Substitutions in an antibody Fv against an LRR 5 domain containing protein

The target was an LRR 5 domain containing protein from Cucujiformia: MLLKLGAIQIHNGFQFSLNKLDLSGTENAPVAVQDVRRFRNLRVLSLSRLSQQILSVEDFLEFGTDLEELKITFGHLQIIKNNAFKHVHGLKKLQLSDNKINNIENNAFVDISHSLVSLKLFHAFSSSVQNFPTEAIKTLSNLEELDISNNEIKNMPDTSFHFLKKLKRLSIQDNIIEIVYKGTFQVIINFMLI

The starting Fv, numbered sequentially along each chain, was: VH: EVQLQQSGTVLARPGASVKMSCKASGYTFTRHKMHWVKQRPGQGLEWIGTILPRYGDTSYNQKFKGKAKLTAVTSASTAYMEVSSLTNEDSAVYYCTRANKKLGDAFDYWGQGTSVTVSS VL: DVLMTQTPLSLPVSLGDQASISCRSSQSLLLLDGTNYLEWYLQKPGQSPKLLIYKVSNRASGVPDRFSGSGSGTDFTLKISRVEAEDLGVYYCFQNSYFYTFGGGTKLEIK

In silico complex, binder last:
């Protein structure tokens, strides 16, 4: 039996041996997150041109618990729902760059709050998003890297990074930030790498 | 002033490869996606692919996967496209264009185009 | 991917006429943020394309107010209230709600 995965047909059995998968949707064979649920031993997943606007808990049902790196790029994601990553709670690296996100719900990252060390949201938001997503980001107590550059963020509260005690690398350039409050960077130990 | 300056006309033989350039000036190169668009003589516009210069990530129209390869050299503010295994169907003008995030990623500046002719 | 169909393929006009160009998508371009990511470009003979309209109805910098865009979902229209000689060329619609697709083009030309 052949498994259909975008434009690619895979013989039954390969889904149990793969640790890494990099897959792009096509014009005639769109890809959704659930299409890869049969690859239960994945540690690294990269999806581009995803067909869906919402990322929710249902998308990761039946995923294995070993996933450490998730990259979803070149898409049109709009909403990251509360508890979206419940079934992939060991996630260490998340990249959602080049999407059209207009809402990250306050509890979107709660289930990966202790595991996530890298979050990349480069060019990730709709141009209508002008506020730093403080409530979602503040739960990420082990975050070491945050890239929120190349968005249209205008407003960053003075508590934006207060709870990110392990943050080592921060990229916020190429936004439209109007005011940097005195307390915004007060508690961050920050080591910028070239 | 934003400018995208493309490399000159190419005459090539079937089976060869061509690598064309798009040099950006007047803006921070890594702030914007760069896209490539094909236009055959007398035909419409066809999207080839895009590159995020900051991290080098690329995405392609499936029709051009394996045919076109997009790269960028950030220190030179230059994007490149290589088109391989040339056939008559690759004879076209190729444009680079930047997406502007503020305009919903609309293409606000275009290069002048690179004409590629594949001789039979 | 989304197919973009433009009509008419050719639109002969007299200078000063109104012109209307239609663009239809194979699926709705309206995303959950309430935005349709639909654009219009003009390519004059021998030139690169130039942005006219973004997000359906917003004129790009320097575009005269005789150009207007409208529509939502699957049906979109570009209107030119009084055609001038500088408006002649090929008009393309383009969508980036779901990846990237050009329409086939509409040639605006003198009768």
């Amino acid at each position: 039996m052949l498994l259909k995965l975008g434009a690619i047909q895979i013989h039954n059995g390969f889904q149990f041996s793969l640790n890494k998968l990099d897959l792009s949707g096509t014009e005639n064979a769109p890809v959704a997150v659930q299409d890869v649920r049969r690859f239960r031993n994945l540690r690294v997943l990269s999806l581009s041109r995803l067909s869906q606007q919402i990322l929710s808990v249902e998308d990761f049902l039946e995923f294995g618990t070993d996933l450490e790196e998730l990259k979803i790029t070149f898409g049109h994601l709009q909403i990251i729902k509360n508890n979206a990553f419940k079934h992939v709670h060991g996630l260490k690296k998340l990249q959602l760059s080049d999407n059209k996100i207009n809402n990250i719900e306050n509890n979107a990252f709660v289930d990966i709050s202790h595991s996530l060390v890298s979050l990349k949201l480069f060019h990730a938001f709709s141009s209508s998003v002008q506020n730093f997503p403080t409530e979602a980001i503040k739960t990420l107590s082990n975050l070491e890297e945050l890239d929120i550059s190349n968005n249209e963020i205008k407003n960053m509260p003075d508590t934006s990074f207060h709870f990110l005690k392990k943050l080592k690398r921060l990229s916020i350039q190429d936004n439209i930030i109007e005011i940097v409050y005195k307390g915004t960077f007060q508690v961050i130990i920050n080591f910028m790498l070239i | 002033e934003v400018q995208l300056q493309q490399s000159g006309t190419v005459l090539a033989r079937p089976g060869a490869s061509v690598k064309m350039s798009c040099k950006a000036s007047g803006y921070t190169f890594t702030r914007h996606k760069m896209h490539w668009v094909k236009q055959r003589p007398g035909q419409g516009l066809e999207w080839i692919g895009t590159i995020l210069p900051r991290y080098g990530d690329t995405s392609y129209n499936q029709k051009f996967k394996g045919k076109a390869k997009l790269t960028a050299v950030t220190s030179a503010s230059t994007a490149y496209m290589e088109v391989s295994s040339l056939t008559n169907e690759d004879s076209a003008v190729y444009y680079c264009t930047r997406a502007n995030k503020k305009l919903g990623d609309a293409f606000d500046y275009w290069g002048q185009g690179t004409s590629v002719t594949v001789s039979s | 991917d989304v197919l973009m169909t433009q009509t008419p393929l050719s639109l002969p006009v007299s200078l000063g006429d109104q012109a209307s160009i239609s663009c239809r998508s194979s699926q709705s371009l309206l995303l959950l943020d309430g935005t349709n990511y639909l654009e219009w470009y003009l390519q004059k003979p021998g030139q690169s394309p130039k942005l006219l309209i973004y997000k359906v109805s917003n004129r790009a910098s320097g575009v005269p107010d005789r150009f207007s865009g409208s529509g939502s979902g699957t049906d979109f229209t570009l209107k030119i209230s009084r055609v001038e000689a500088e408006d002649l060329g090929v008009y393309y619609c383009f969508q980036n709600s779901y990846f990237y697709t050009f329409g086939g083009g509409t040639k605006l030309e003198i009768k």

All structures and binding effects described here were inferred by computation, and none was measured.

The first mutant combined heavy-chain K to H at position 33 with D to E at position 57, and was a better predicted binder. In CDR-H1, H33 replaced a salt bridge to target D98 with a hydrogen bond and stayed against target H123. In CDR-H2, the longer E57 kept the salt bridge to target K71 and the contact with F74 while also reaching F122. That reach may have helped, though neither substitution was tested alone. Both entered the parent sequence.

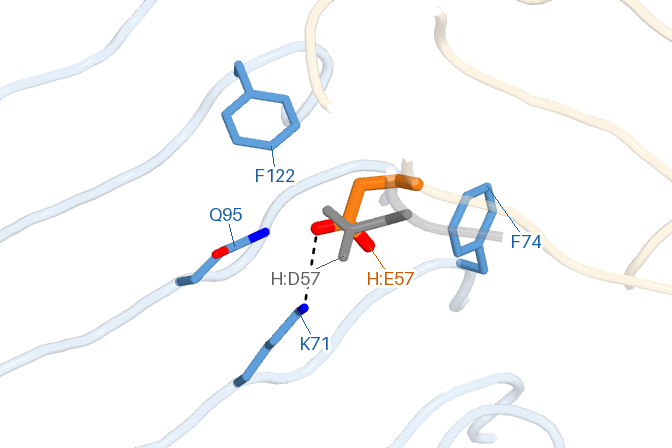
Heavy-chain D to E at position 57, with the old side chain gray, the new one orange and target K71, F74, Q95 and F122 blue. Here and below, any dashes link polar atoms that lie close in one sampled model; only those that persist from model to model count as bonds in the text.

Light-chain Y to R at position 37, with Y to F at position 98, was predicted to be deleterious. Y37 in CDR-L1 had lain against target K100, so arginine put two positive charges together. In CDR-L3, F98 still touched target H76 but lacked the hydroxyl that had bonded to Q53. Charge repulsion was a plausible cost.

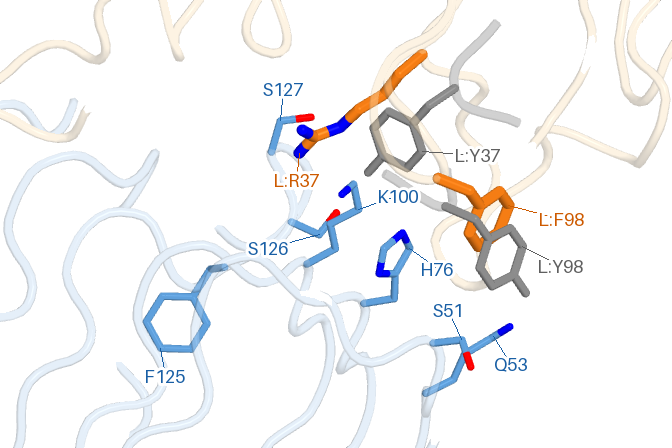
Light-chain Y to F at position 98 and Y to R at position 37, with target Q53, H76 and K100.

The calculation disfavored heavy-chain R to E at position 31 paired with light-chain Y to A at position 37. E31 kept the backbone hydrogen bond to target N150 and added one to Q173, but placed a negative charge near D174. Alanine was too short to reach target K100. Either change could have outweighed the new bond.

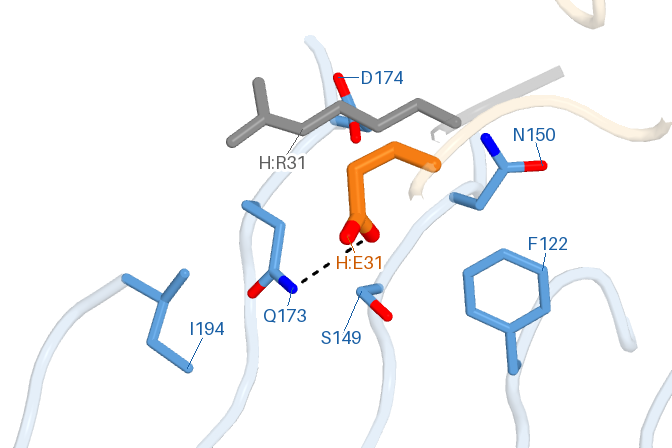
Heavy-chain R to E at position 31, with target N150, Q173 and D174.

Heavy-chain T to M at position 50 and D to L at position 105 gave a far poorer predicted binder. Methionine rested on target F74, as threonine had. In CDR-H3, leucine could not supply the hydrogen bond from D105 to target H123 and only grazed K100, making the loss of this polar contact the more evident liability.

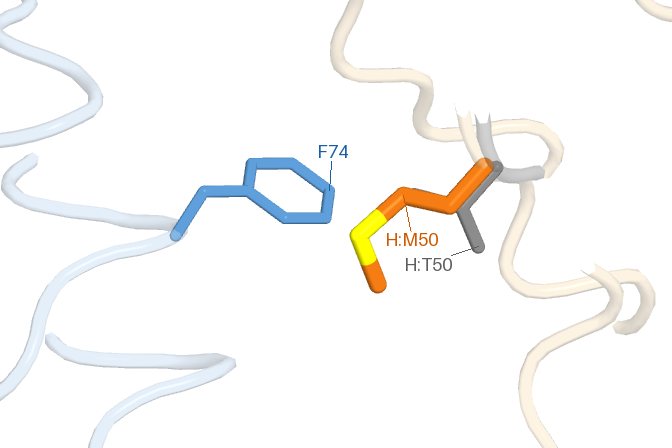
Heavy-chain T to M at position 50, with target F74.

Heavy-chain R to Y at position 31, together with Y to F at position 55, was predicted to be neutral. Y31 retained the backbone bond to target N150 and lay against Q173 and D174. F55 stayed on target F122 but lost hydrogen bonds to D147 and S149. Heavy-chain R54 picked up both partners, possibly compensating. The parent sequence was unchanged.

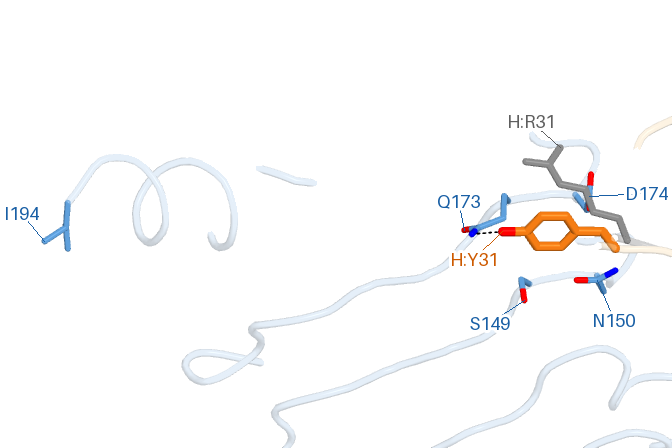
Heavy-chain R to Y at position 31, with target N150, Q173 and D174.

Heavy-chain G to S at position 104, with light-chain F to Y at position 99, was predicted to be beneficial. Glycine had made no lasting contact, whereas serine offered a hydroxyl that bonded to target S127. Y99 lay against target R49, as phenylalanine had. The added bond may have contributed, but the pairing left the credit uncertain. Both substitutions were carried forward.

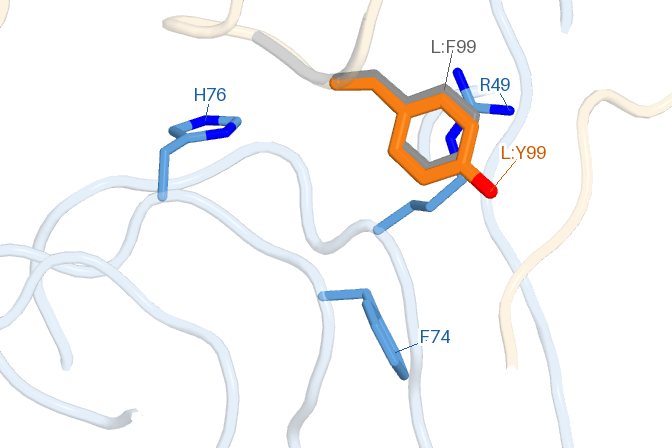
Light-chain F to Y at position 99, with target R49, F74 and H76.

Predicted binding was about the same with heavy-chain S to L at position 104 and light-chain Y to L at position 98. The leucines gave up hydrogen bonds to target S127 and Q53, respectively. L98 still met target H76, and light-chain L31 gained contacts with H76 and K100. Neither lost bond appeared indispensable, but the parent sequence was retained.

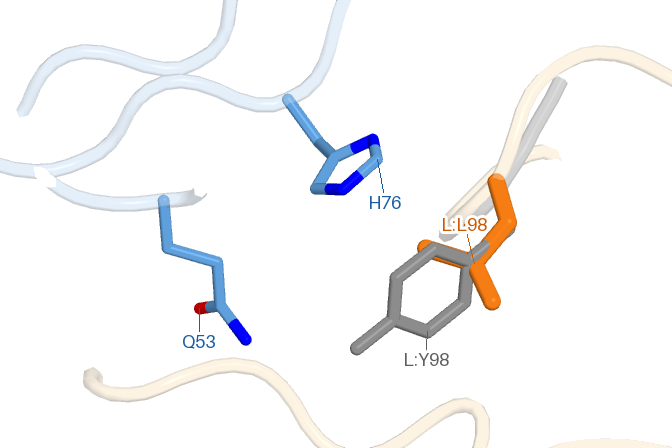
Light-chain Y to L at position 98, with target Q53 and H76.

Heavy-chain E to Y at position 57 plus D to Y at position 105 was strongly disfavored by the calculation. In the parent sequence, E57 paired with target K71 and hydrogen-bonded to Q95; tyrosine lost both interactions and only brushed the surface. Y105 touched target K100 and H123 and bonded to the F125 backbone, but lost the hydrogen bond to H123. Heavy-chain S104 also let go of target S127. Aromatic bulk seemed a poor replacement for this pair of carboxylates.

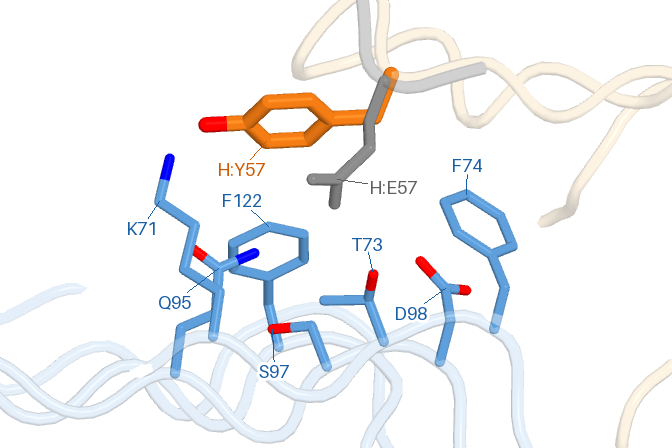
Heavy-chain E to Y at position 57, with target K71, F74, Q95 and F122.

Changing heavy-chain K to P at position 101 and D to G at position 105 produced a poorer predicted binder. K101 had stretched along target H123 and E152 and bonded to the F125 backbone; proline touched only N150. Glycine lost the bond to target H123. The Fv also shifted on the target, perhaps because both residues altered the conformational preferences of CDR-H3.

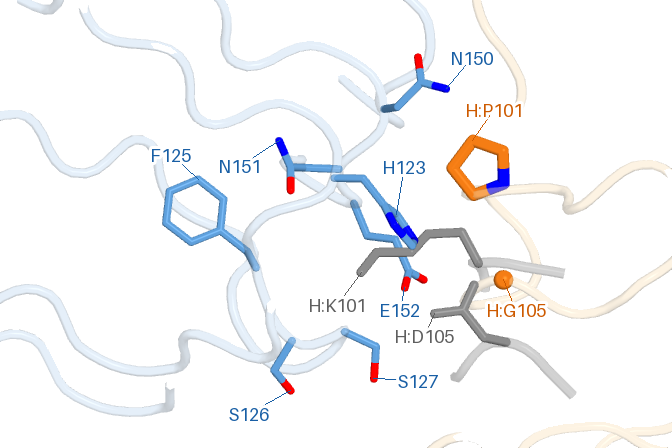
Heavy-chain K to P at position 101 and D to G at position 105, with target H123, F125, N150 and E152.

Heavy-chain L to F at position 52, alongside light-chain L to P at position 31, was predicted to be strongly deleterious. F52 contacted target F122, just as leucine had. Light-chain L31 had rested on target Q53 and Q78, while proline scarcely reached Q78. Heavy-chain T30 and R31 also lost polar links to target N150, D174 and E152, so the cost may have spread beyond the substituted sites.

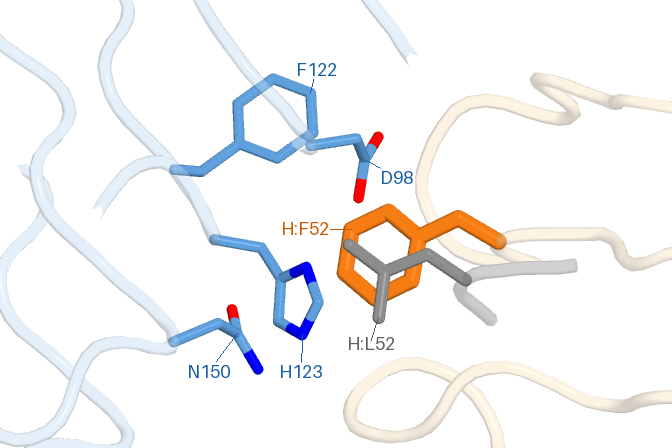
Heavy-chain L to F at position 52, with target D98, F122, H123 and N150.

Reverting heavy-chain H to K at position 33 while changing R to Y at position 54 was neutral in the calculation. K33 restored the salt bridge to target D98 but left F74. Y54 exchanged a salt bridge with target D174 for packing on F122, and heavy-chain R31 took over the pairing with D174. These exchanges may have balanced, and neither substitution was kept.

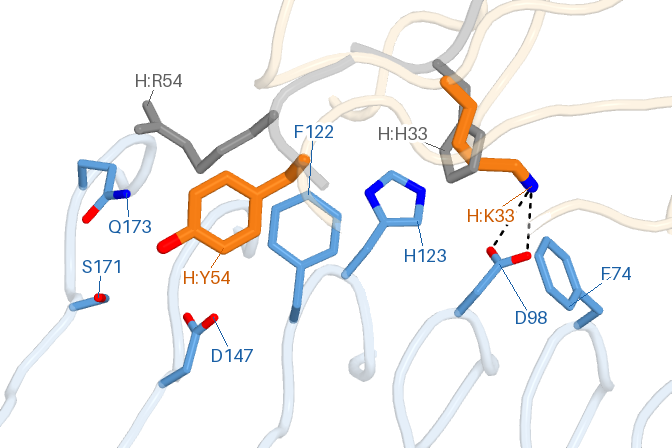
Heavy-chain H to K at position 33 and R to Y at position 54, with target F74, D98, F122 and H123.

The mutant with heavy-chain S to N at position 104 and D to T at position 105 was disfavored by the calculation. Asparagine preserved the hydrogen bond to target S127, but the shorter, uncharged threonine barely reached H123. Little else changed beyond heavy-chain H33 leaving target F74, suggesting that position 105 needed the reach or charge of aspartate as well as polarity.

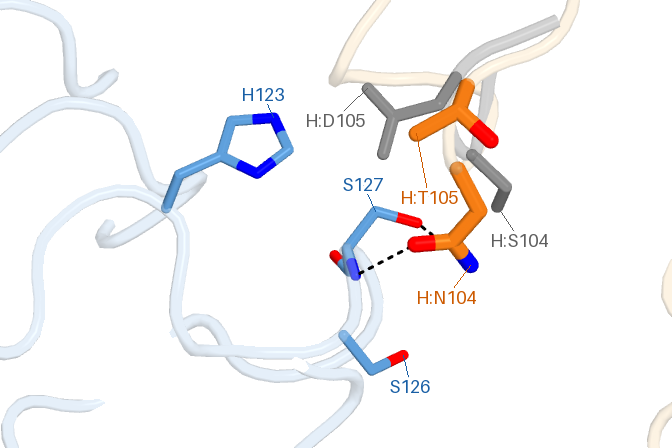
Heavy-chain S to N at position 104 and D to T at position 105, with target H123, S126 and S127.

Heavy-chain E to M at position 57 with K to Y at position 101 made a much poorer predicted binder. Methionine lay across target T73, F74 and F122 but could not form the salt bridge to K71. Y101 met target D174 and N175, abandoning H123, E152 and the F125 backbone. The new packing apparently could not repay the interactions of two charged side chains.

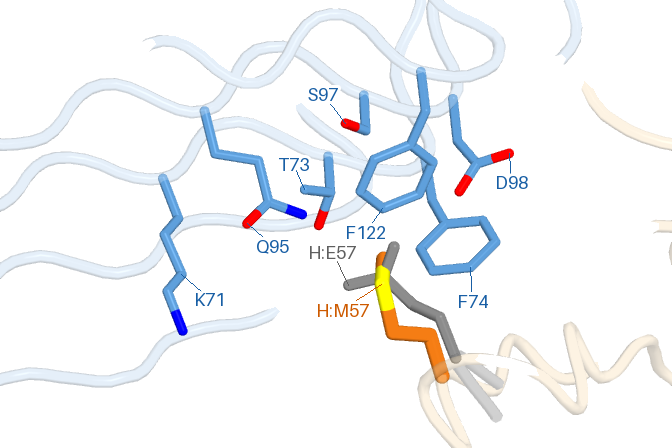
Heavy-chain E to M at position 57, with target K71, T73, F74 and F122.

The calculation strongly disfavored heavy-chain S to I at position 104 combined with light-chain L to Q at position 31. Isoleucine lost the bond to target S127. Q31 traded packing on target Q53 and Q78 for a hydrogen bond to Q78, while heavy-chain D105 and light-chain D33 lost bonds to target H123 and Q78, respectively. Since a mutant with leucine at 104 had been neutral, suspicion fell on Q31, although the branching of isoleucine near the backbone could also have disturbed CDR-H3.

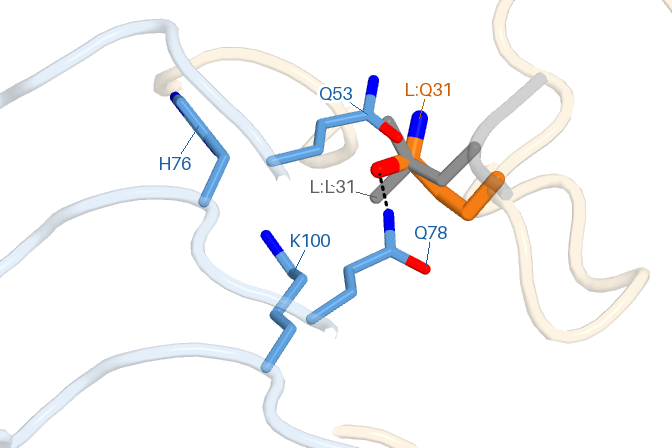
Light-chain L to Q at position 31, with target Q53, H76, Q78 and K100.

Heavy-chain S to F at position 59 and K to H at position 101 were together predicted to be deleterious. F59 kept contact with target F74 and added R49. H101 bonded to target H123 but no longer reached E152 or the F125 backbone. As with proline and tyrosine, the length and charge of lysine may have been missed.

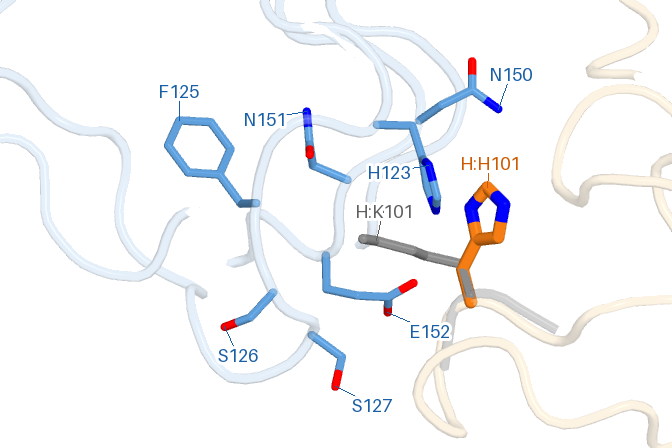
Heavy-chain K to H at position 101, with target H123, F125 and E152.

Heavy-chain T to P at position 58, with light-chain Y to L at position 98, was favored by the calculation. T58 had only skimmed target F74, and proline made no stable contact. L98 again kept target H76 and lost the bond to Q53, while light-chain L31 joined it on H76 and heavy-chain R54 bonded to target N150. The contacts did not clearly explain the gain; proline may have stiffened CDR-H2. Both substitutions joined the parent sequence.

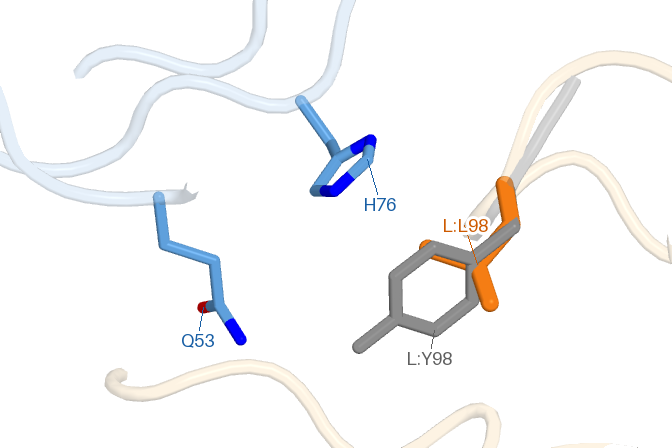
Light-chain Y to L at position 98, with target Q53 and H76.

Light-chain D to T at position 33 and Y to Q at position 37 yielded a far poorer predicted binder. T33 touched target N102 in place of the packing and backbone bond that D33 had made with Q78. Q37 hardly met target K100. CDR-L1 appeared to slip, with light-chain L32 taking over target Q78 and light-chain L31 leaving target Q53 and H76.

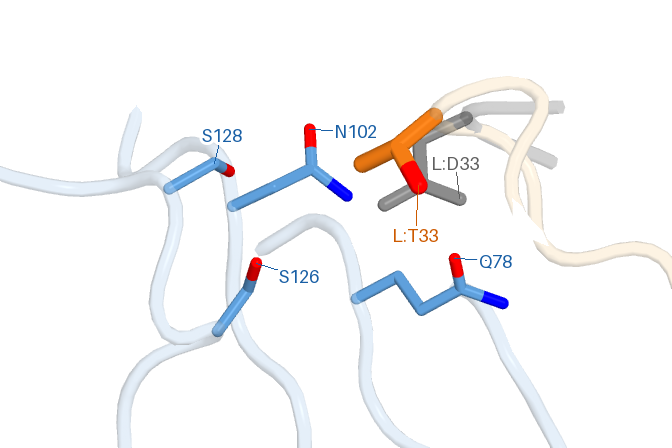
Light-chain D to T at position 33, with target Q78 and N102.

The best design carried heavy-chain H33, E57, P58 and S104 with light-chain L98 and Y99. It was a far better predicted binder than the starting Fv, with a confidently modelled interface.

Its sequence was: VH: EVQLQQSGTVLARPGASVKMSCKASGYTFTRHHMHWVKQRPGQGLEWIGTILPRYGEPSYNQKFKGKAKLTAVTSASTAYMEVSSLTNEDSAVYYCTRANKKLSDAFDYWGQGTSVTVSS VL: DVLMTQTPLSLPVSLGDQASISCRSSQSLLLLDGTNYLEWYLQKPGQSPKLLIYKVSNRASGVPDRFSGSGSGTDFTLKISRVEAEDLGVYYCFQNSLYYTFGGGTKLEIK

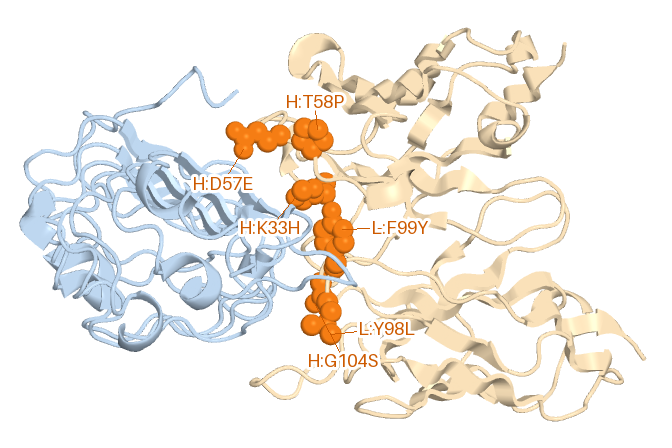
The final complex, with the target pale blue, the Fv pale orange and side chains differing from the start as orange spheres.

Because substitutions came in pairs, each position's preference remained an inference. On the heavy chain, the predictions favored an acid at 57 facing target K71, aspartate at 105 bonding to target H123, and a long lysine at 101 spanning target H123, E152 and the F125 backbone. Histidine or lysine at 33 suited target D98, while heavy-chain T50, L52, Y55 and S59 covered target F74 and F122. On the light chain, they favored leucine at 31 against target Q53, H76 and Q78, aspartate at 33 beside Q78, and tyrosine at 37 against target K100. Heavy-chain positions 31, 54, 55 and 104 and light-chain position 98 allowed more variety. The predictions argued against placing like charges beside target K100 or D174, trading the charged heavy-chain residues at 57, 101 and 105 for uncharged ones, and removing the leucine and tyrosine packing of CDR-L1.